# An antibody Fv against a Roadblock/LAMTOR2 domain

A loop leucine, lying near a helix that mixes hydrophobic and basic side chains, marks this site on a Roadblock/LAMTOR2 domain-containing protein from Chloroflexota. All structures here are computational predictions, and all outcomes are computed at the interface rather than measured.

Target sequence: MQPIALTPELVARAGKHIAAALRRNPGIDAAALCALNGQVLWASDPAFERAAPSIARIGIMSLKLWVKVRSGKLDRIGLVTGEGTVDIIFVPPIGSVLVASGRDAGTGWLENEPLALLEALGLSMRSPLVSPNGRP

Starting Fv: VH: QVQLVQSGAEVKKPGASVKVSCKASGYTFTSYAINWMRQAPGQGLEWMGWINSGNGDTTYADKFQGRVTFTLDTSISTAYMELSRLRSDDTAVYYCARGDQGGSASGLDYWGQGTLVTVSS VL: DVVMTQSPLSLPVTLGQPASISCRSSQSLKIHGGLNLLHWYLQKPGQSPQLLIYLALYRGSGVPDRFSGSGSGTDFTLKISRVEAEDVGVYYCMQSLEDTDTFGQGTKLEIK

Here is the predicted structure of the unmutated complex.
Amino acid sequence: MQPIALTPELVARAGKHIAAALRRNPGIDAAALCALNGQVLWASDPAFERAAPSIARIGIMSLKLWVKVRSGKLDRIGLVTGEGTVDIIFVPPIGSVLVASGRDAGTGWLENEPLALLEALGLSMRSPLVSPNGRP
Amino acid sequence: QVQLVQSGAEVKKPGASVKVSCKASGYTFTSYAINWMRQAPGQGLEWMGWINSGNGDTTYADKFQGRVTFTLDTSISTAYMELSRLRSDDTAVYYCARGDQGGSASGLDYWGQGTLVTVSS
Amino acid sequence: DVVMTQSPLSLPVTLGQPASISCRSSQSLKIHGGLNLLHWYLQKPGQSPQLLIYLALYRGSGVPDRFSGSGSGTDFTLKISRVEAEDVGVYYCMQSLEDTDTFGQGTKLEIK
Repeated sequence: MQPIALTPELVARAGKHIAAALRRNPGIDAAALCALNGQVLWASDPAFERAAPSIARIGIMSLKLWVKVRSGKLDRIGLVTGEGTVDIIFVPPIGSVLVASGRDAGTGWLENEPLALLEALGLSMRSPLVSPNGRP
Repeated sequence: QVQLVQSGAEVKKPGASVKVSCKASGYTFTSYAINWMRQAPGQGLEWMGWINSGNGDTTYADKFQGRVTFTLDTSISTAYMELSRLRSDDTAVYYCARGDQGGSASGLDYWGQGTLVTVSS
Repeated sequence: DVVMTQSPLSLPVTLGQPASISCRSSQSLKIHGGLNLLHWYLQKPGQSPQLLIYLALYRGSGVPDRFSGSGSGTDFTLKISRVEAEDVGVYYCMQSLEDTDTFGQGTKLEIK
């Protein structure tokens, strides 16, 4: 299946969605959406924009390393520090990775955010094109 | 705008060394790596290794281990490749390219213009 | 080292027609998340290589949507839906799975 290219319009919609999610989750201080190569597509602030490429690329390198060490699934990475957490969440259908930093991360938003982001862009990958009769 | 600009062409004799520079602009230099490749006349691309621009860690291809050295000057966002004990079959265009901090896992998104190094007696 | 084998090595194409280039690796390039550590570059005449496709599927910045990548594991394909004059050059695949990266031999695309 071919990934969906993010147009400037889709990036803007993604940014609005992520910004709204940050307002609802005060334990998350910053977020960015990056291409899987680390290119920043959207960031919540200039400081995190500078950090996000390195964080995103750590994610890809971790997927590479994990294949050599174990054969399990890896959908997200959490880096725990004395100042809080840094989360790396892969979103392959749009060729992206969502990175976030916070002192008191809300687990629920992070668990559902990849699907919520795809739905906000009109890109639900859960169902192949739904028939006109709308079956769930 | 991301740009990598390399030093000019060099002509060297066998046994000499050459040092090629690669100056980066338009991005946070220390957040990425610089990979080095070469291409002999009429031949394909050959990977030589990479250097992490943040911490200076290097990986060299086995073929070049012991003859090539990668260094940095982060104050001017510049990477260097030095190849010693040159032979005529080292004649090639040498390229730098940007990769991720772990090397090239997500590919090489921006390349320098290339530096021709000619080794002749 | 992982051996990368491209075919064809020479690809004459009629302007406006599709083109397809194959790349095979001696080992699986698949990692978790459904990603493959395989990349495609175009080197136009007299120019440096430029990234077309990374991680087998994803177009690089500014790359037209007529370019697409497919494949997984050991077999990969680059497709051009409609060849334009500016697409002339040598196409390389590259693996980044091992500590040592390797390129395919190159495929020279030219307009016949």

Numbering is sequential along each chain and follows no antibody scheme. The leucine is target Leu36, which initially meets light Tyr54, Leu55 and Tyr58. Along the helix, light Ile31 rests on target Leu63, Lys64 and Val67, while light Asp99 forms a salt bridge with target Lys68. The heavy chain reaches target Leu36, Asn37 and Arg57. Each trial is compared with the parent sequence, the best design up to that point.

## Light CDR1 and the hydrophobic patch

Trial 1 changes light Gly33 to Pro in CDR1, and the modelled interaction gets much stronger. The glycine only grazes target Pro92, whereas the proline lies against target Lys73, and nearby light Leu35 gains contact with target Leu36. Proline restricts the backbone, so it may hold the loop in a shape that suits this surface. The mutation is carried forward.

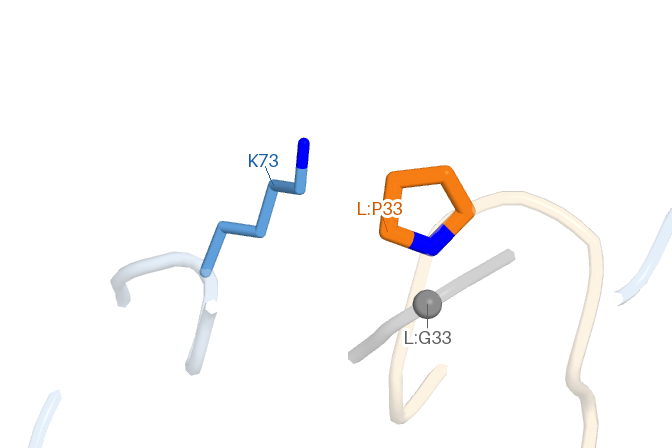
Light Gly33 to Pro, with the old residue in gray, the new side chain in orange and target Lys73 in blue. Here and below, any dashes link polar atoms that lie close in one sampled model; a bond that most other predictions lack is treated as absent in the text.

In trial 2, light Leu35 to Ile in the same loop is expected to enhance affinity. Isoleucine keeps the leucine's contacts with target Leu36, Phe90 and Pro92 and adds target Ile60. Branching closer to the backbone seems to fit this hydrophobic patch better, even though heavy Ser106 loses its hydrogen bond to the backbone of target Leu36. Light Ile35 joins the parent sequence.

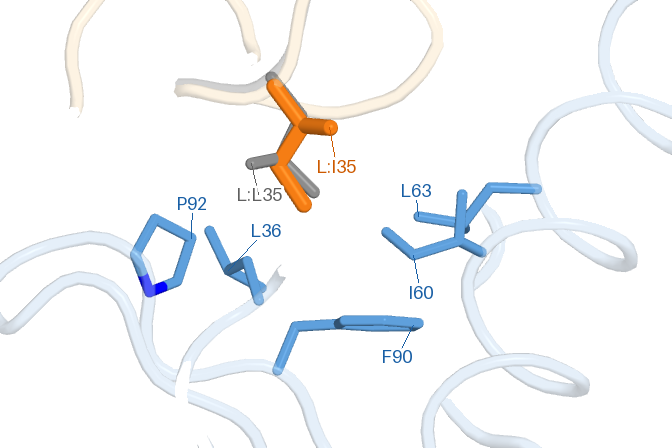
Light Leu35 to Ile, with target Leu36, Ile60, Leu63, Phe90 and Pro92.

## The Leu36 loop and the neighbouring target helix

Trial 3 pairs heavy Ser106 to Lys in CDR3 with light Tyr58 to Met in CDR2, and predicted affinity falls sharply. In the parent sequence, the serine touches target Asn37, while the tyrosine lies against target Pro3, Leu36 and Gly95 and hydrogen-bonds to the backbone of target Pro92. The variant cannot be placed reliably on the target, so its contacts are unknown. Losing the aromatic ring or bringing a long, charged side chain near a basic helix could each be costly. Neither mutation is kept.

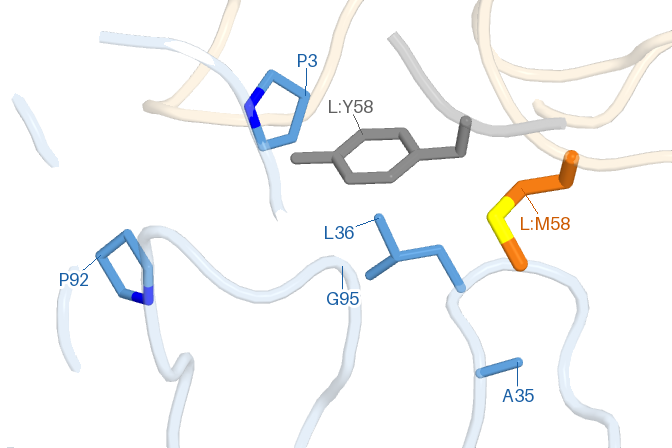
Light Tyr58 to Met, with target Pro3, Ala35, Leu36, Pro92 and Gly95.

Light Ile31 to Thr, the CDR1 mutation of trial 4, is predicted to destabilize the complex severely. Both side chains touch target Leu63 and Val67, but threonine offers these nonpolar residues less hydrocarbon and brings a hydroxyl that may be costly to bury. Neighbouring contacts also shift: light His32 leaves target Leu63 and Phe90 for target Ser71 and Gly72, and light Pro33 loses target Lys73. The isoleucine, which is retained, may therefore help position the whole loop.

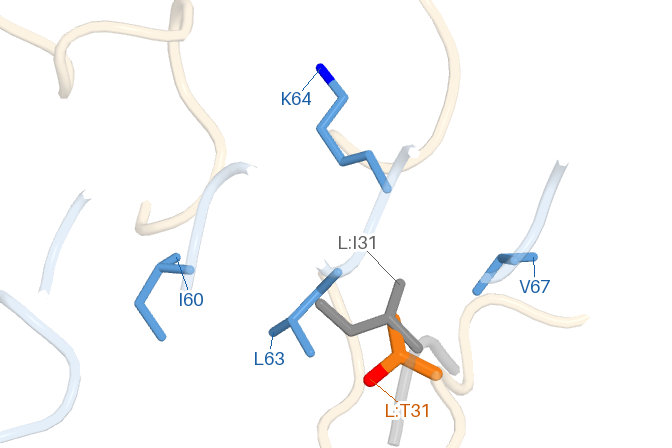
Light Ile31 to Thr, with target Ile60, Leu63, Lys64 and Val67.

Trial 5 combines heavy Ser106 to Val in CDR3 with light Gly60 to Gln in CDR2, and predicted affinity rises. Valine keeps the serine's contact with target Asn37 and also reaches target Ile60, a natural partner for its methyl groups. The glutamine just brushes target Asn37, where glycine has no lasting contact. Elsewhere, light Ile31 gains target Lys64 and heavy Asp100 loses target Arg57. The added nonpolar contact is a plausible cause, but the trial does not separate the mutations. Both are carried forward.

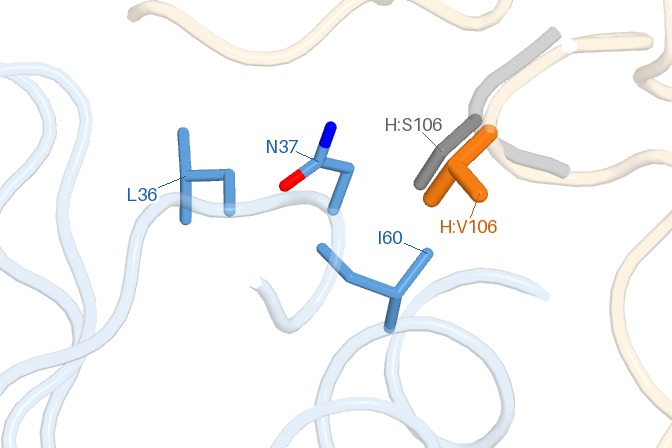
Heavy Ser106 to Val, with target Leu36, Asn37 and Ile60.

With light Tyr54 to His, a framework mutation, the modelled interaction in trial 6 gets much weaker. Tyrosine covers target Leu36 and Asn37, whereas histidine reaches only the asparagine. The smaller, more polar ring probably leaves the leucine less well buried, which suggests that a framework residue can matter as much as one in a CDR. The tyrosine stays.

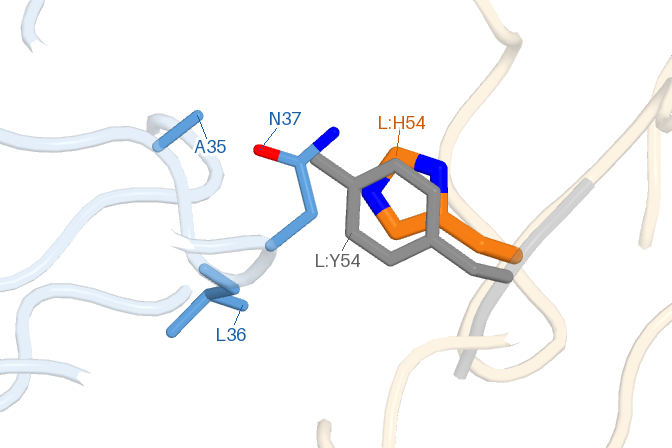
Light Tyr54 to His, with target Ala35, Leu36 and Asn37.

## The rim and the target's helical lysines

Trial 7 changes light Arg59 to Ser in CDR2 and leaves predicted affinity about the same. Neither residue makes a persistent contact with the target, so the arginine's length and charge appear to contribute little. The parent sequence is unchanged.

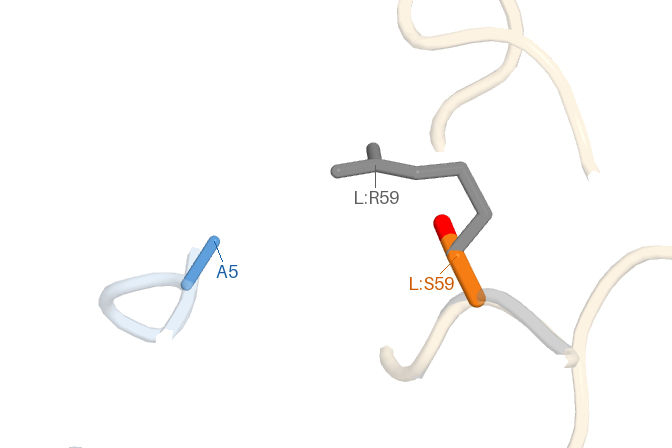
Light Arg59 to Ser, with target Ala5.

In trial 8, light Ser96 to Tyr in CDR3 performs on a par with the parent sequence in silico. Either residue hydrogen-bonds to target Lys64 through its own backbone. The ring adds contact with that lysine, and light Asp99 gains a salt bridge to it. These contacts do not explain the lack of improvement, and the mutation is not kept.

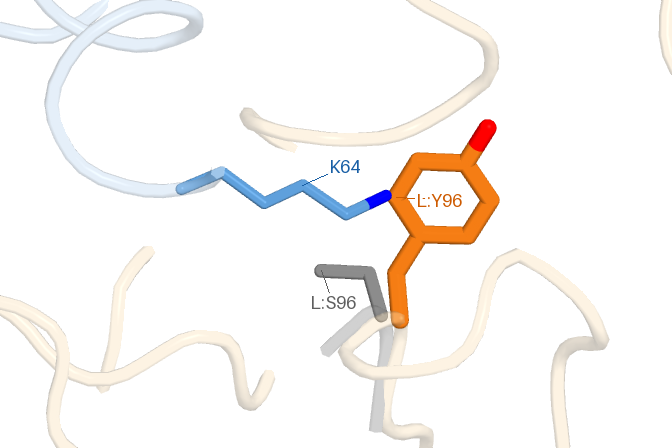
Light Ser96 to Tyr, with target Lys64.

Light Gly34 to Val in CDR1 and light Glu98 to Trp in CDR3, made together in trial 9, are expected to reduce affinity. Valine settles against target Pro92, which glycine only skims, but light Ile35 loses that same proline. Light His32 gives up target Leu63 and hydrogen-bonds to target Asp75. Tryptophan leans on target Lys68, while the hydrogen bond from the glutamate's backbone to target Lys64 disappears, as does the salt bridge between light Asp99 and target Lys68. The added bulk may displace better interactions, and removing an acid beside the lysines may also hurt. Neither mutation can be blamed alone, and both are set aside.

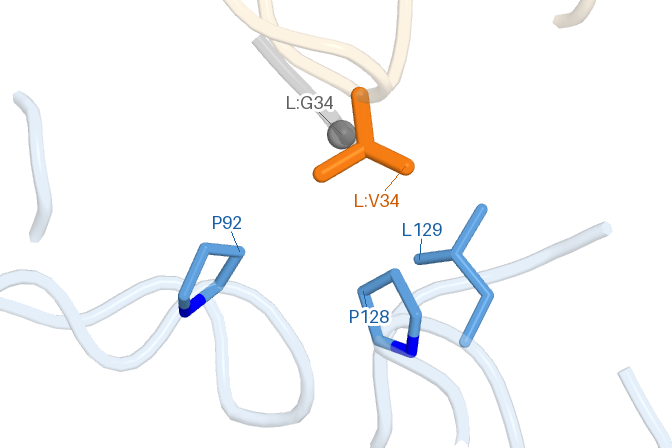
Light Gly34 to Val, with target Pro92, Pro128 and Leu129.

Trial 10 shortens light Gln60 to Asn in CDR2, and the modelled interaction is essentially unchanged. Both amides make only glancing contact with target Asn37, so the difference in reach seems unimportant. Glutamine remains in the parent sequence.

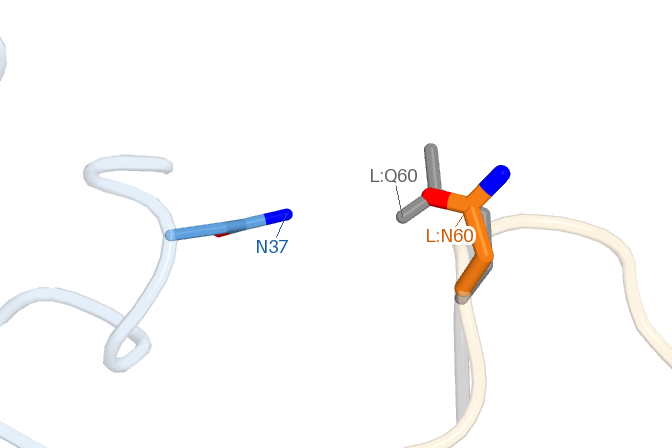
Light Gln60 to Asn, with target Asn37.

## The surface around target Phe90 and Pro92

Trial 11 joins light Ile35 to Tyr in CDR1 with light Tyr54 to Gly in the framework, and the variant greatly underperforms in silico. The new tyrosine keeps target Leu36, Phe90 and Pro92 but exchanges target Ile60 for Leu63. Glycine gives up the old ring's contacts with target Leu36 and Asn37. Hydrogen bonds from heavy Tyr32 to target Arg57 and from the light Gly69 backbone to target Gln2 also vanish. Given trial 6, removing light Tyr54 probably contributes, while the separate effect of light Tyr35 is unknown. The pair is dropped.

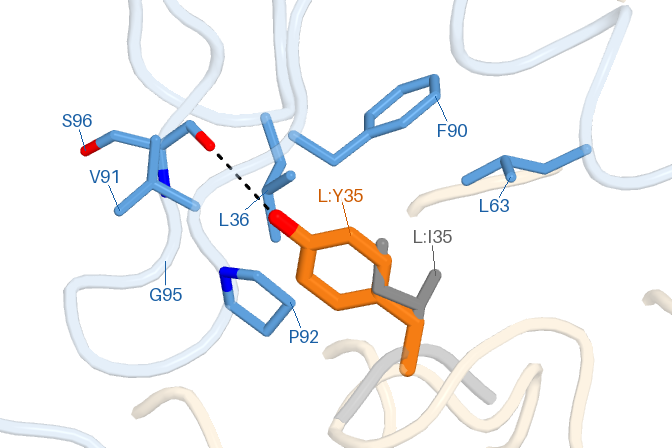
Light Ile35 to Tyr, with target residues including Leu36, Leu63, Phe90 and Pro92.

After light Tyr58 to Phe in CDR2, predicted affinity in trial 12 holds roughly steady. The ring still meets target Pro3, Leu36 and Gly95, but the hydrogen bond to the backbone of target Pro92 is gone. Light Ile35 loses target Ile60, while heavy Asp100 and the backbone of heavy Ser31 gain contact with target Arg57. The hydroxyl appears dispensable, although these other shifts could mask a cost. The parent sequence keeps tyrosine.

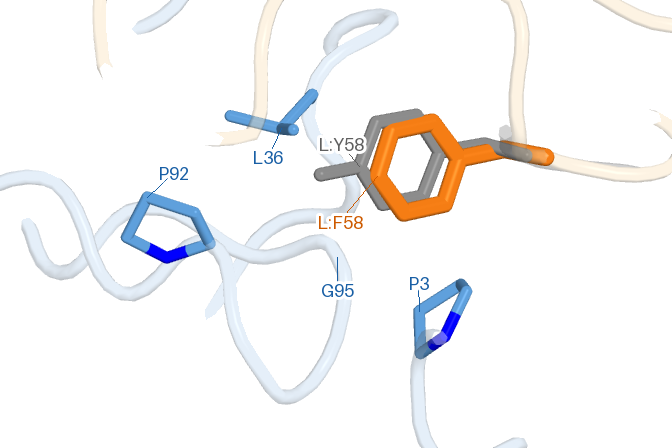
Light Tyr58 to Phe, with target Pro3, Leu36, Pro92 and Gly95.

Trial 13 changes light His32 to Gly in CDR1, which is predicted to destabilize the complex. Histidine rests against target Leu63, Lys73 and Phe90, and glycine holds none of them. Light Ile35 also trades target Pro92 for Leu63. Lost ring contacts and a looser loop are both plausible causes, and the histidine is retained.

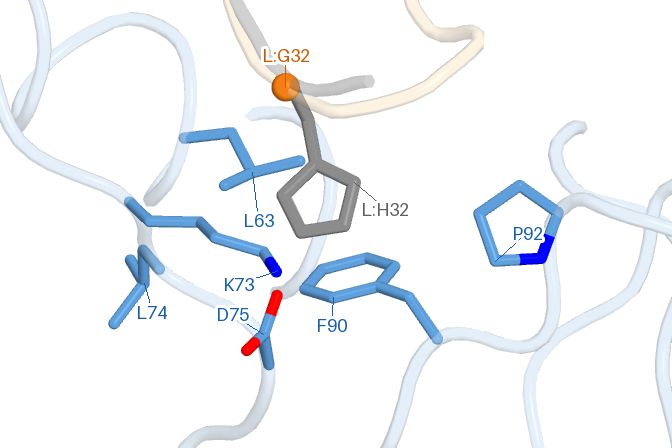
Light His32 to Gly, with target Leu63, Lys73, Leu74, Asp75, Phe90 and Pro92.

In trial 14, light Ile35 to Ser in CDR1 accompanies light Leu97 to Tyr in CDR3, and predicted affinity falls steeply. In the parent sequence, the isoleucine spans target Leu36, Ile60, Phe90 and Pro92, while the leucine only skirts target Lys64, Val67 and Lys68. No dependable bound structure emerges for the variant. A small, polar serine probably suits the hydrophobic patch poorly, but the bulkier tyrosine may also interfere. Neither is carried forward.

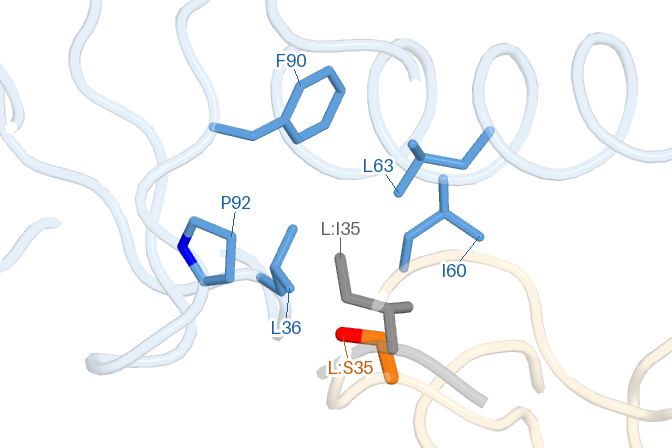
Light Ile35 to Ser, with target Leu36, Ile60, Leu63, Phe90 and Pro92.

## The whole interface

The best design of the series comes from trial 5 and far outperforms the starting Fv in silico. It carries light Gly33 to Pro, light Leu35 to Ile, light Gly60 to Gln and heavy Ser106 to Val.

Final Fv: VH: QVQLVQSGAEVKKPGASVKVSCKASGYTFTSYAINWMRQAPGQGLEWMGWINSGNGDTTYADKFQGRVTFTLDTSISTAYMELSRLRSDDTAVYYCARGDQGGSAVGLDYWGQGTLVTVSS VL: DVVMTQSPLSLPVTLGQPASISCRSSQSLKIHPGINLLHWYLQKPGQSPQLLIYLALYRQSGVPDRFSGSGSGTDFTLKISRVEAEDVGVYYCMQSLEDTDTFGQGTKLEIK

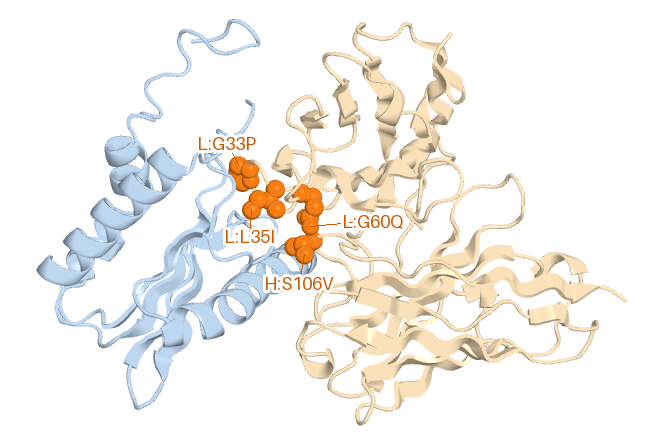
The whole final complex, with the target in pale blue, the binder in pale orange and the side chains that differ from the start as orange spheres.

The predictions favor a binder that covers the target's hydrophobic surface mainly through the light chain. In CDR1, this means nonpolar, branched side chains at light Ile31 and Ile35, the former against target Leu63 and Val67 and the latter among target Leu36, Ile60, Phe90 and Pro92. Between them, the ring of light His32 and the rigid light Pro33 are each preferred to glycine. Around target Leu36, the models favor large aromatic rings, with tyrosine at light position 54 and either tyrosine or phenylalanine at light position 58. A compact, nonpolar valine appears to suit heavy position 106, although its benefit is seen only alongside the change at light position 60.

The predictions also favor keeping acidic light Glu98 and Asp99 beside target Lys64 and Lys68, and they are indifferent to the exchanges tried singly at light positions 59, 60 and 96. They argue against smaller or more polar residues at light positions 31, 32 and 54. On the less certain evidence of paired mutations, they also discourage serine at light position 35, methionine at light position 58, lysine at heavy position 106 and added bulk at light positions 34 and 98.